# A nanobody against an archaeal helix-turn-helix protein

A tyrosine at the end of a helix is the most distinctive residue of this site, on an archaeal HTH cro/C1-type domain-containing protein. The binder was a nanobody, numbered sequentially along its chain. All structures and binding effects described here were computed, not measured in a laboratory.

Target sequence: MISKKESYDYVAAKFIPIVRSKAAMVLFSEYGLTQQSISKMLGVSQAEVSKYLSGKGTKDEGIKISDRDIEAFAQSIVIKDEYNAQKIVCGICPKGASKSCHIMIK

Starting nanobody: QVQLVESGGGLVQAGGSLRLSCAASGSDLSSKIVGWYRQAPGKQRELVAAINPNGLTAYADSVKGRFTLSRDNAKNTVYLQMNSLKPEDTAVYYCNVLGLGKYWGQGTQVTVSS

Predicted starting complex, target first:
């Protein structure tokens, strides 16, 4: 069982940034949104969005998230369905870290 | 191949109304999120409204309360009802299925005169 500190550090440093990075790419490349709009939708700076879209700043450390789950999350973000967006993140959150995931999505 | 055709644009006086249509062939819109975008000269294309398969809608703040998005699945068509039009609504309007991203039609011109 992962300790509470390890679970929070993992979610904040690894999992959530990967979810945001993959969602930012979908929002930009597939949904045609501007970086400014993506920044507002994801609650991150435009600098962070630029890093996500360039492939910098987020490493894929073996975390596998299906394209279907990322698409569902991105769609929930666009339609402003916060409940469903949180539900999707919690459903794909790695076991042992799930408690930390539900507090990180805004 | 999915084809989306925008129609219903035109010239209208401020305060007027228009209804835009997004008709699809090659794909069933009933299972898709459909978005209406607009692009004014010298500005970036922006999403103004979106509707999901369940009928949930979201609007940009600039159009909320004036624009209404609806879907007619029997006609495989999504409509954007635009009321209380303002000169700043002047733009080319595009519809697109979320996930098709980079393929844009010619759009339909909406011009709102003062």
């Amino acid at each position: 069982m992962i300790s509470k500190k390890e679970s929070y550090d993992y979610v904040a440093a690894k999992f959530i940034p990967i979810v945001r990075s993959k969602a930012a790419m979908v929002l930009f490349s597939e949904y045609g949104l501007t970086q400014q709009s993506i920044s507002k939708m994801l609650g991150v700076s435009q600098a962070e969005v630029s890093k996500y879209l360039s492939g910098k700043g987020t490493k894929d450390e073996g975390i596998k998230i299906s394209d279907r789950d990322i698409e569902a999350f991105a769609q929930s973000i666009v339609i402003k369905d916060e409940y469903n967006a949180q539900k999707i993140v919690c459903g794909i959150c790695p076991k042992g870290a799930s408690k930390s995931c539900h507090i990180m999505i805004k | 191949q999915v084809q989306l055709v925008e129609s219903g644009g035109g010239l209208v006086q401020a305060g007027g109304s228009l209804r835009l249509s997004c008709a699809a062939s090659g794909s069933d819109l009933s299972s898709k999120i459909v978005g209406w975008y607009r692009q004014a000269p010298g500005k970036q294309r922006e999403l103004v409204a979106a509707i999901n398969p369940n009928g949930l809608t979201a609007y940009a703040d600039s159009v909320k309360g004036r624009f209404t998005l609806s879907r007619d699945n029997a006609k495989n068509t999504v409509y954007l009802q635009m009321n209380s039009l303002k000169p700043e609504d002047t733009a080319v309007y595009y519809c697109n299925v979320l996930g098709l991203g980079k393929y844009w039609g010619q759009g339909t011109q909406v011009t709102v005169s003062s």

That tyrosine, the target's Tyr31, initially packed against the nanobody's Tyr37 and Leu98, with Tyr37 also hydrogen-bonding to its backbone. Nanobody Ile33 in CDR1 met Gln75 on another target helix, while CDR2 covered the target's Ile79, Lys80 and Asp81. All mutations below were in the nanobody, each set made on the current lead.

## 1. Gly99→Thr + Gly101→His + Lys102→Ser

Predicted binding was weaker than for the starting design. These CDR3 positions had only grazed the target's Ser29, Glu30 and Tyr31, and the variant had no reliable pose. Replacing the glycines may have crowded or stiffened the loop, but no single mutation could be blamed.

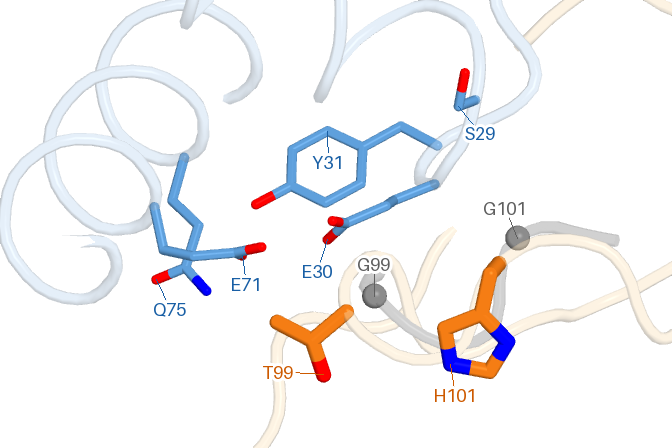
Gly99→Thr and Gly101→His laid onto the earlier pose near target Glu30 and Tyr31, with old side chains gray, new ones orange and target residues blue. Here and below, any dashes link polar atoms that lie close in one sampled model; the description keeps to bonds found in a majority of the models.

## 2. Ser30→Gly + Gly101→Ala

This pair was predicted to bind better and became the current lead. Gly101 had scarcely reached the target's Glu30, whereas Ala101 made a backbone-to-backbone hydrogen bond with it and packed on Tyr31. A methyl group could steady the loop while adding a little nonpolar surface. Position 30 in CDR1 had no lasting contact either way, so alanine was the likelier contributor, though it was not tested alone.

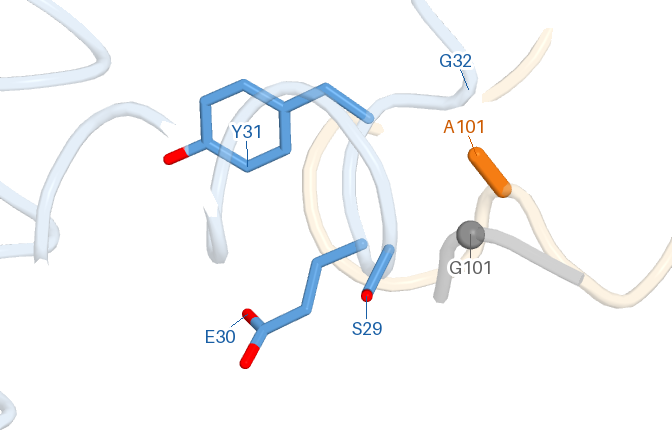
Gly101→Ala beside target Glu30 and Tyr31.

## 3. Leu56→Arg

Predicted affinity rose, and Arg56 was carried forward. Both side chains at this CDR2 position packed on the target's Ile79 and Asp81, so the contacts alone did not explain the gain. Arginine plausibly kept the packing through its long stem while placing positive charge near the aspartate, although no salt bridge was seen.

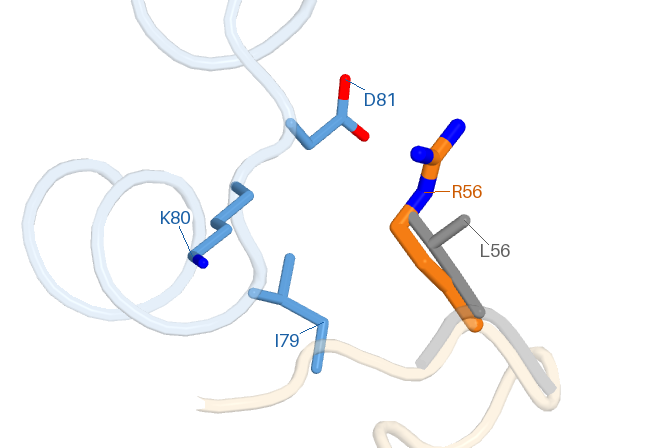
Leu56→Arg beside target Ile79, Lys80 and Asp81.

## 4. Ser31→Ile

The design ranked about level with the current lead, which was retained. Neither serine nor isoleucine at this CDR1 position touched the target consistently, so the extra hydrophobic surface apparently had nothing to bury itself against.

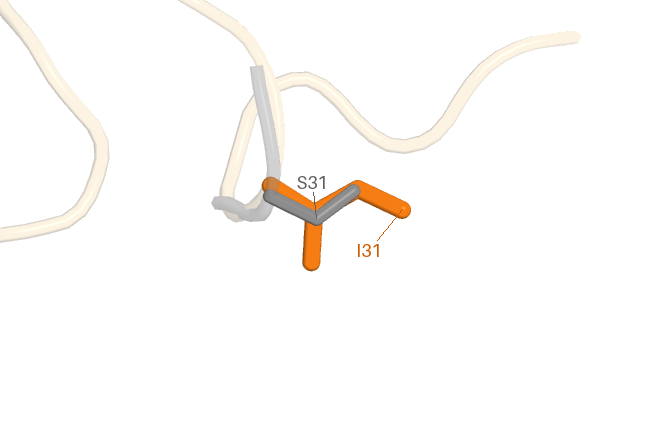
Ser31→Ile, with no target residue close enough to draw.

## 5. Arg56→Ser + Tyr59→Asn

The result was a large predicted loss. Ser56 only brushed the target's Ile79 and no longer reached Asp81. Asn59 kept the hydrogen bond to target Lys80, as a bond made through the nanobody's backbone can survive a side-chain swap. Nanobody Asp61 gained a salt bridge to Lys80, but this did not compensate. Lost packing at position 56 was the most visible explanation, though removing the tyrosine ring may also have mattered.

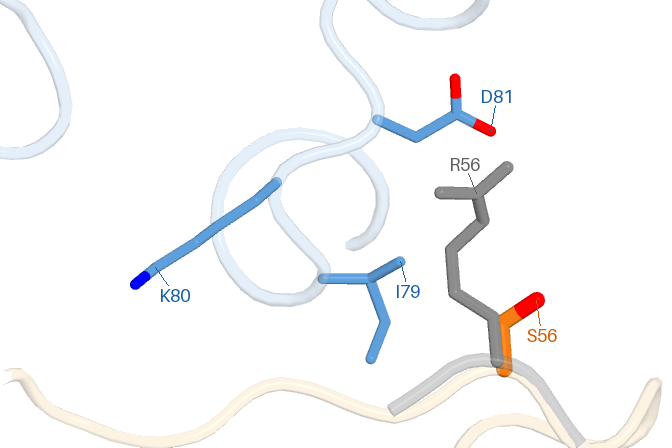
Arg56→Ser beside target Ile79, Lys80 and Asp81.

## 6. Asn52→Gln + Thr57→Lys

These CDR2 mutations ranked far below the current lead. Position 52 still packed on the target's Ile79, and position 57 still made only glancing contact with it. The contacts therefore left the drop unexplained.

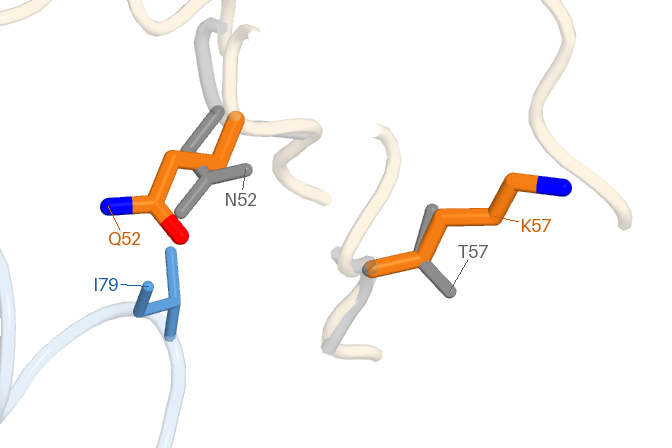
Asn52→Gln and Thr57→Lys near target Ile79.

## 7. Ala50→Val + Leu98→Gln

Predicted binding was much weaker, and no dependable pose emerged. Leu98 had packed against the target's Tyr31 and Val78, a nonpolar setting that probably suited an amide poorly. Ala50 had lain at the edge of contact with target Val78 and Ile79, where branched valine may have lacked room. Either mutation could have been responsible.

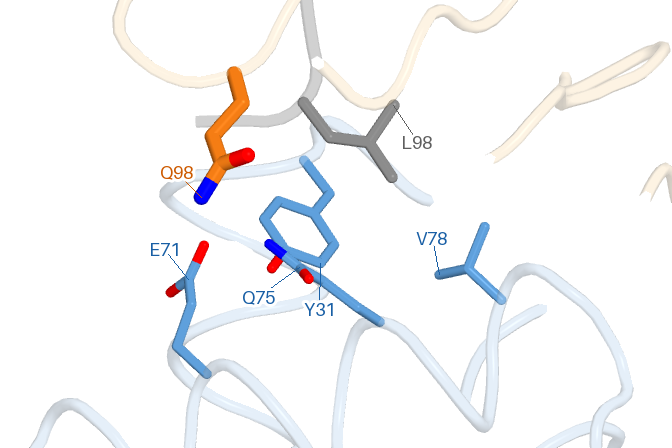
Leu98→Gln laid onto the earlier pose near target Tyr31 and Val78.

## 8. Arg56→Lys + Leu98→Asp

Predicted affinity fell sharply, and the variant could not be placed with confidence. Lysine preserved the positive charge that had sat beside the target's Ile79 and Asp81. Aspartate was the more drastic change, putting a short, charged group where leucine had met target Tyr31 and Val78. The cost of burying that charge was the likelier cause, but it was not isolated.

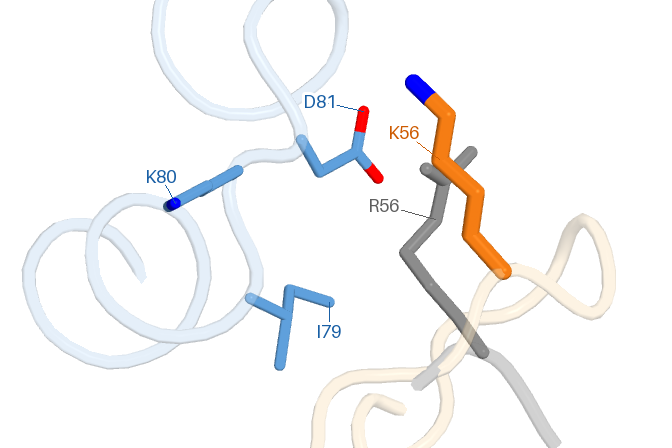
Arg56→Lys beside target Ile79, Lys80 and Asp81.

## 9. Gly55→Asp

Predicted binding was essentially unchanged, and the mutation was not kept. Although it neighbored Arg56 in CDR2, position 55 made no persistent target contact as glycine or aspartate. The new charge presumably stayed in solvent.

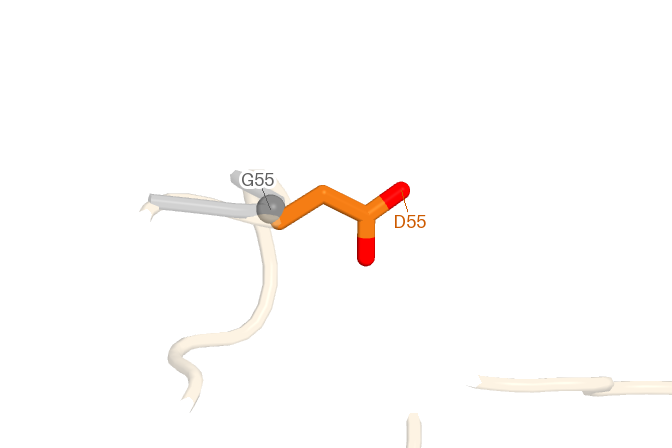
Gly55→Asp, with no target residue within drawing range.

## 10. Lys32→Tyr

This design was predicted to bind worse. Neither residue at this CDR1 position engaged the target steadily. However, the backbone hydrogen bonds that the current lead made from Gly99 and Ala101 to target Glu30 disappeared. The effect seemed indirect, perhaps because the aromatic ring shifted the nearby CDR3.

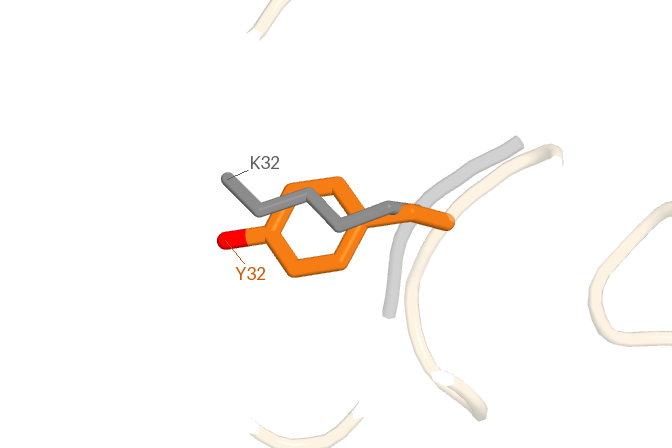
Lys32→Tyr, with no target residue near enough to show.

## 11. Ile33→Leu + Leu98→Phe + Leu100→Ala

The combination brought no clear predicted gain or loss, so the current lead stood. Nanobody Leu33 extended its packing from target Gln75 to Val78 and Ile79, and Phe98 kept the contacts with Tyr31 and Val78. Meanwhile, Ala100 lost leucine's faint contact with target Glu30, Gly99 and Ala101 lost their backbone bonds to it, and Ala101 no longer packed on Tyr31. Broader packing may have offset the looser CDR3.

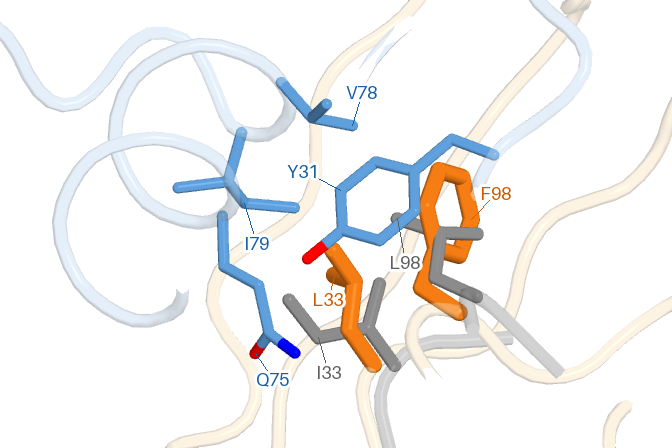
Leu98→Phe and Ile33→Leu near target Tyr31, Gln75, Val78 and Ile79.

## 12. Ser31→Ile + Ile33→Leu + Leu100→Gln

Predicted binding was stronger, making this the current lead. Nanobody Leu33 packed on the target's Val78 as well as Gln75, perhaps because leucine branches farther from the backbone than isoleucine. Gln100 made a backbone-to-backbone hydrogen bond with target Glu30, which Leu100 had hardly touched. Its side chain was not the bonding group, so it may have acted through loop shape.

Nanobody Ile31 remained out of contact and had been neutral alone in design 4. That pointed toward the other mutations without separating their effects.

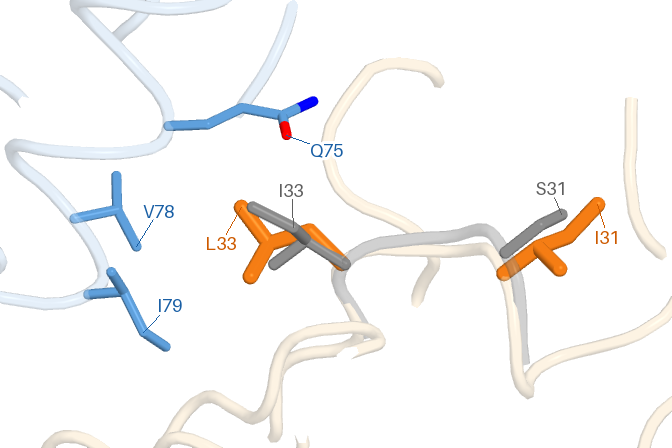
Ile33→Leu and Ser31→Ile, with target Gln75, Val78 and Ile79.

## 13. Gly99→Asn

The variant ranked lower. Gly99's backbone hydrogen bond to target Glu30 gave way to Asn99 packing on target Tyr31 and Glu71, while Leu98 gained a backbone bond to Tyr31. The new contacts apparently did not repay the lost one. Glycine, which permits unusual backbone angles, probably let CDR3 lie more favorably against Glu30.

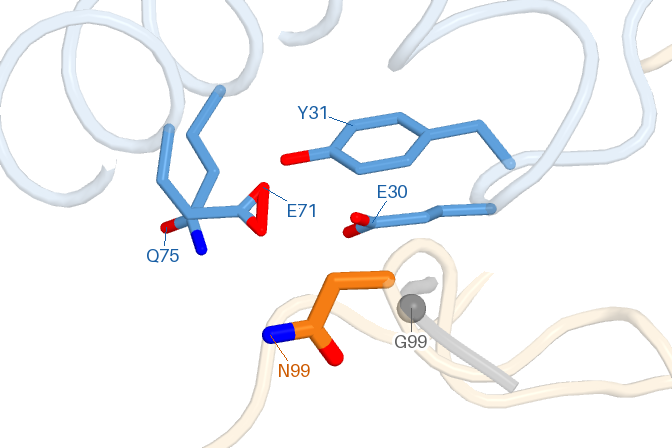
Gly99→Asn among target Glu30, Tyr31, Glu71 and Gln75.

## 14. Leu33→Met + Ile51→Pro + Ala58→Lys

A steep predicted loss followed, with no trustworthy pose. Methionine replaced the leucine that had fitted against target Gln75 and Val78. Position 51 had only skimmed target Ile79, but proline could distort the strand entering CDR2. Ala58 had packed on target Ile79 and Lys80, where lysine would add bulk and a like charge. Their separate effects remained unknown.

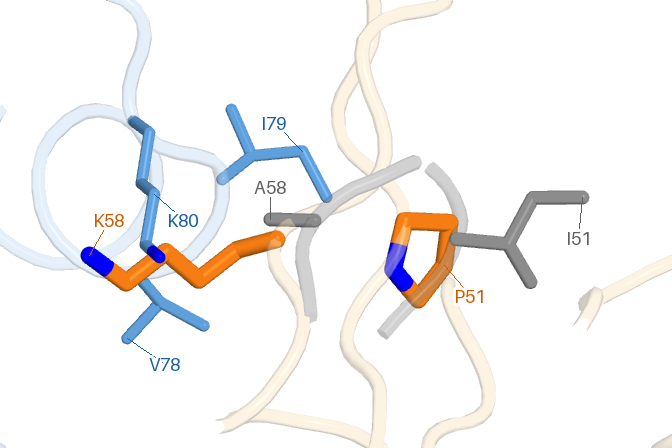
Ala58→Lys and Ile51→Pro laid onto the earlier pose near target Val78, Ile79 and Lys80.

## 15. Leu33→Asn + Arg56→Asp + Gly99→Leu

This design was predicted to bind far worse, and its placement was uncertain. In the current lead, Arg56 hydrogen-bonded to the backbone of target Ile79 and Lys80 as well as packing on Ile79 and Asp81. An aspartate side chain could not donate such bonds and might repel Asp81. Asn33 also offered target Val78 a polar partner, and Leu99 removed the glycine that had bonded to Glu30. Any of these could have hurt.

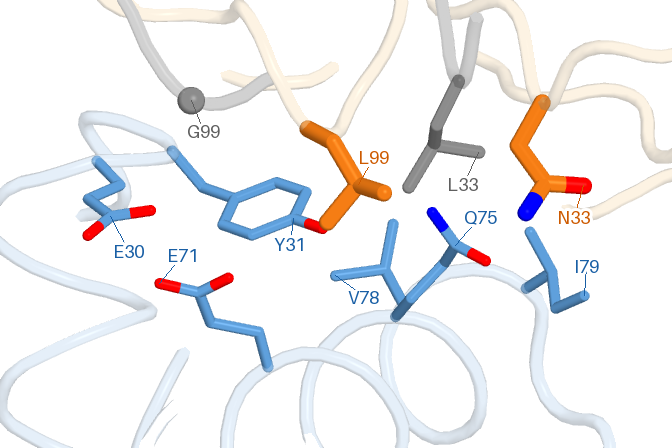
Leu33→Asn and Gly99→Leu near target Glu30, Tyr31, Gln75 and Val78.

## 16. Leu33→Pro + Arg56→Ile + Thr57→Ala

Predicted affinity dropped a long way. Pro33 retained target Gln75 but lost Val78. Ile56 still packed on target Ile79, but gave up Asp81 and arginine's hydrogen bonds, while Ala57 lost a marginal contact with Ile79. The shorter side chains thinned the interface in CDR1 and CDR2 together, which probably accounted for the fall.

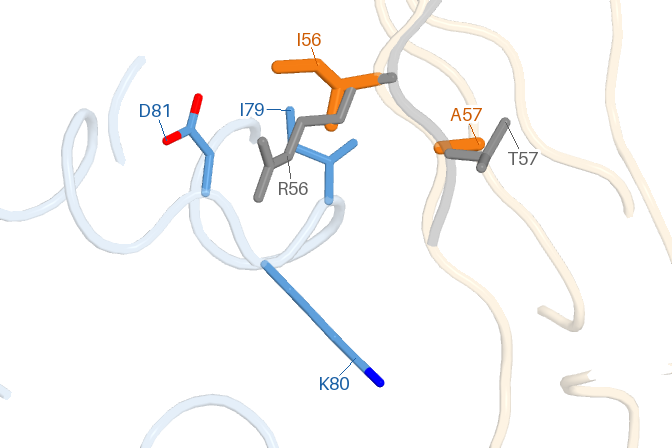
Arg56→Ile and Thr57→Ala beside target Ile79, Lys80 and Asp81.

## 17. Ala50→Glu + Gly99→Asn + Ala101→Met

The design ranked much lower and yielded no convincing pose. Asn99 had already been unfavorable alone. Methionine may have been too large where Ala101 had nestled against target Glu30 and Tyr31, and Glu50 introduced charge near the nonpolar Val78 and Ile79.

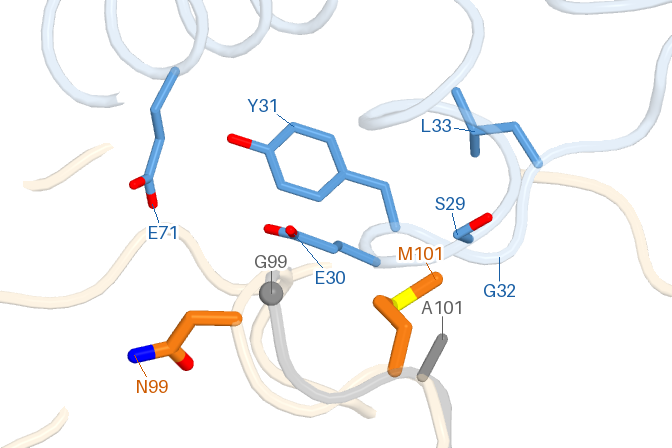
Ala101→Met and Gly99→Asn laid onto the earlier pose near target Glu30 and Tyr31.

## 18. Ala50→Tyr + Leu98→Tyr

Predicted binding weakened greatly, again without a reliable pose. The design containing Phe98 had held level, so an aromatic ring against target Tyr31 and Val78 was unlikely to be the whole problem. Tyr98's hydroxyl, or the bulk of Tyr50 near target Val78 and Ile79, may have disrupted the fit.

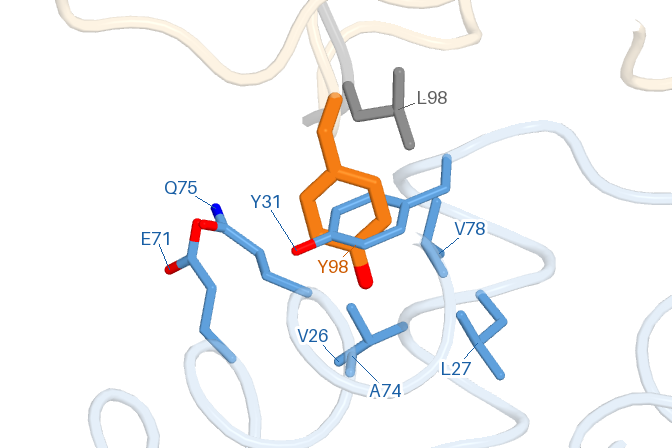
Leu98→Tyr near target Tyr31, Gln75 and Val78.

## What this target wants from a binder

Design 12 was the best overall, with much stronger predicted binding than the start and a moderately confident modelled interface. It carried Ser30→Gly + Ser31→Ile + Ile33→Leu + Leu56→Arg + Leu100→Gln + Gly101→Ala.

Final nanobody: QVQLVESGGGLVQAGGSLRLSCAASGSDLGIKLVGWYRQAPGKQRELVAAINPNGRTAYADSVKGRFTLSRDNAKNTVYLQMNSLKPEDTAVYYCNVLGQAKYWGQGTQVTVSS

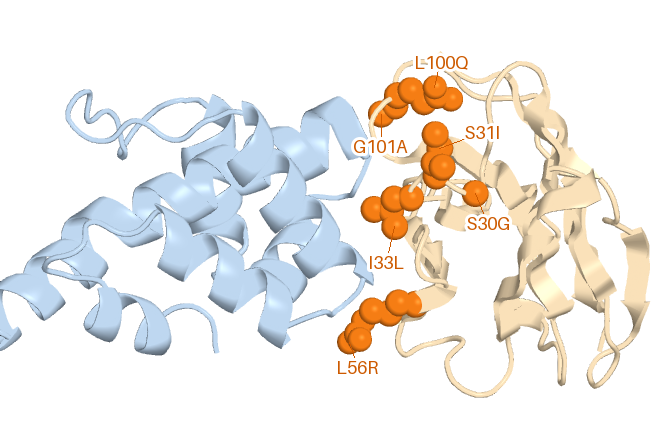
The final complex, with the target pale blue, the nanobody pale orange and side chains that differ from the start as orange spheres.

The predictions favored a CDR3 whose backbone bonded to target Glu30 through Gly99, Gln100 and Ala101, with glycine at 99 and a small side chain at 101 against Tyr31. They favored hydrophobic residues around target Val78: leucine at nanobody position 33, and leucine or possibly phenylalanine at 98. At position 56 they favored arginine, long enough to pack on target Ile79 and Asp81 and able to donate hydrogen bonds to the nearby backbone.

The supporting contacts came from nanobody Asn52, Ala58 and Tyr59 at target Ile79 and Lys80. Framework residues Tyr37, Gln44 and Leu47 met target Tyr31, Thr34 and Leu33 respectively, and were never varied.

The predictions argued against replacing Gly99 or putting tyrosine at nanobody position 32. Polar residues at 98, short or acidic residues at 56 and anything larger than alanine at 50 also looked best avoided, though that evidence came only from combined mutations.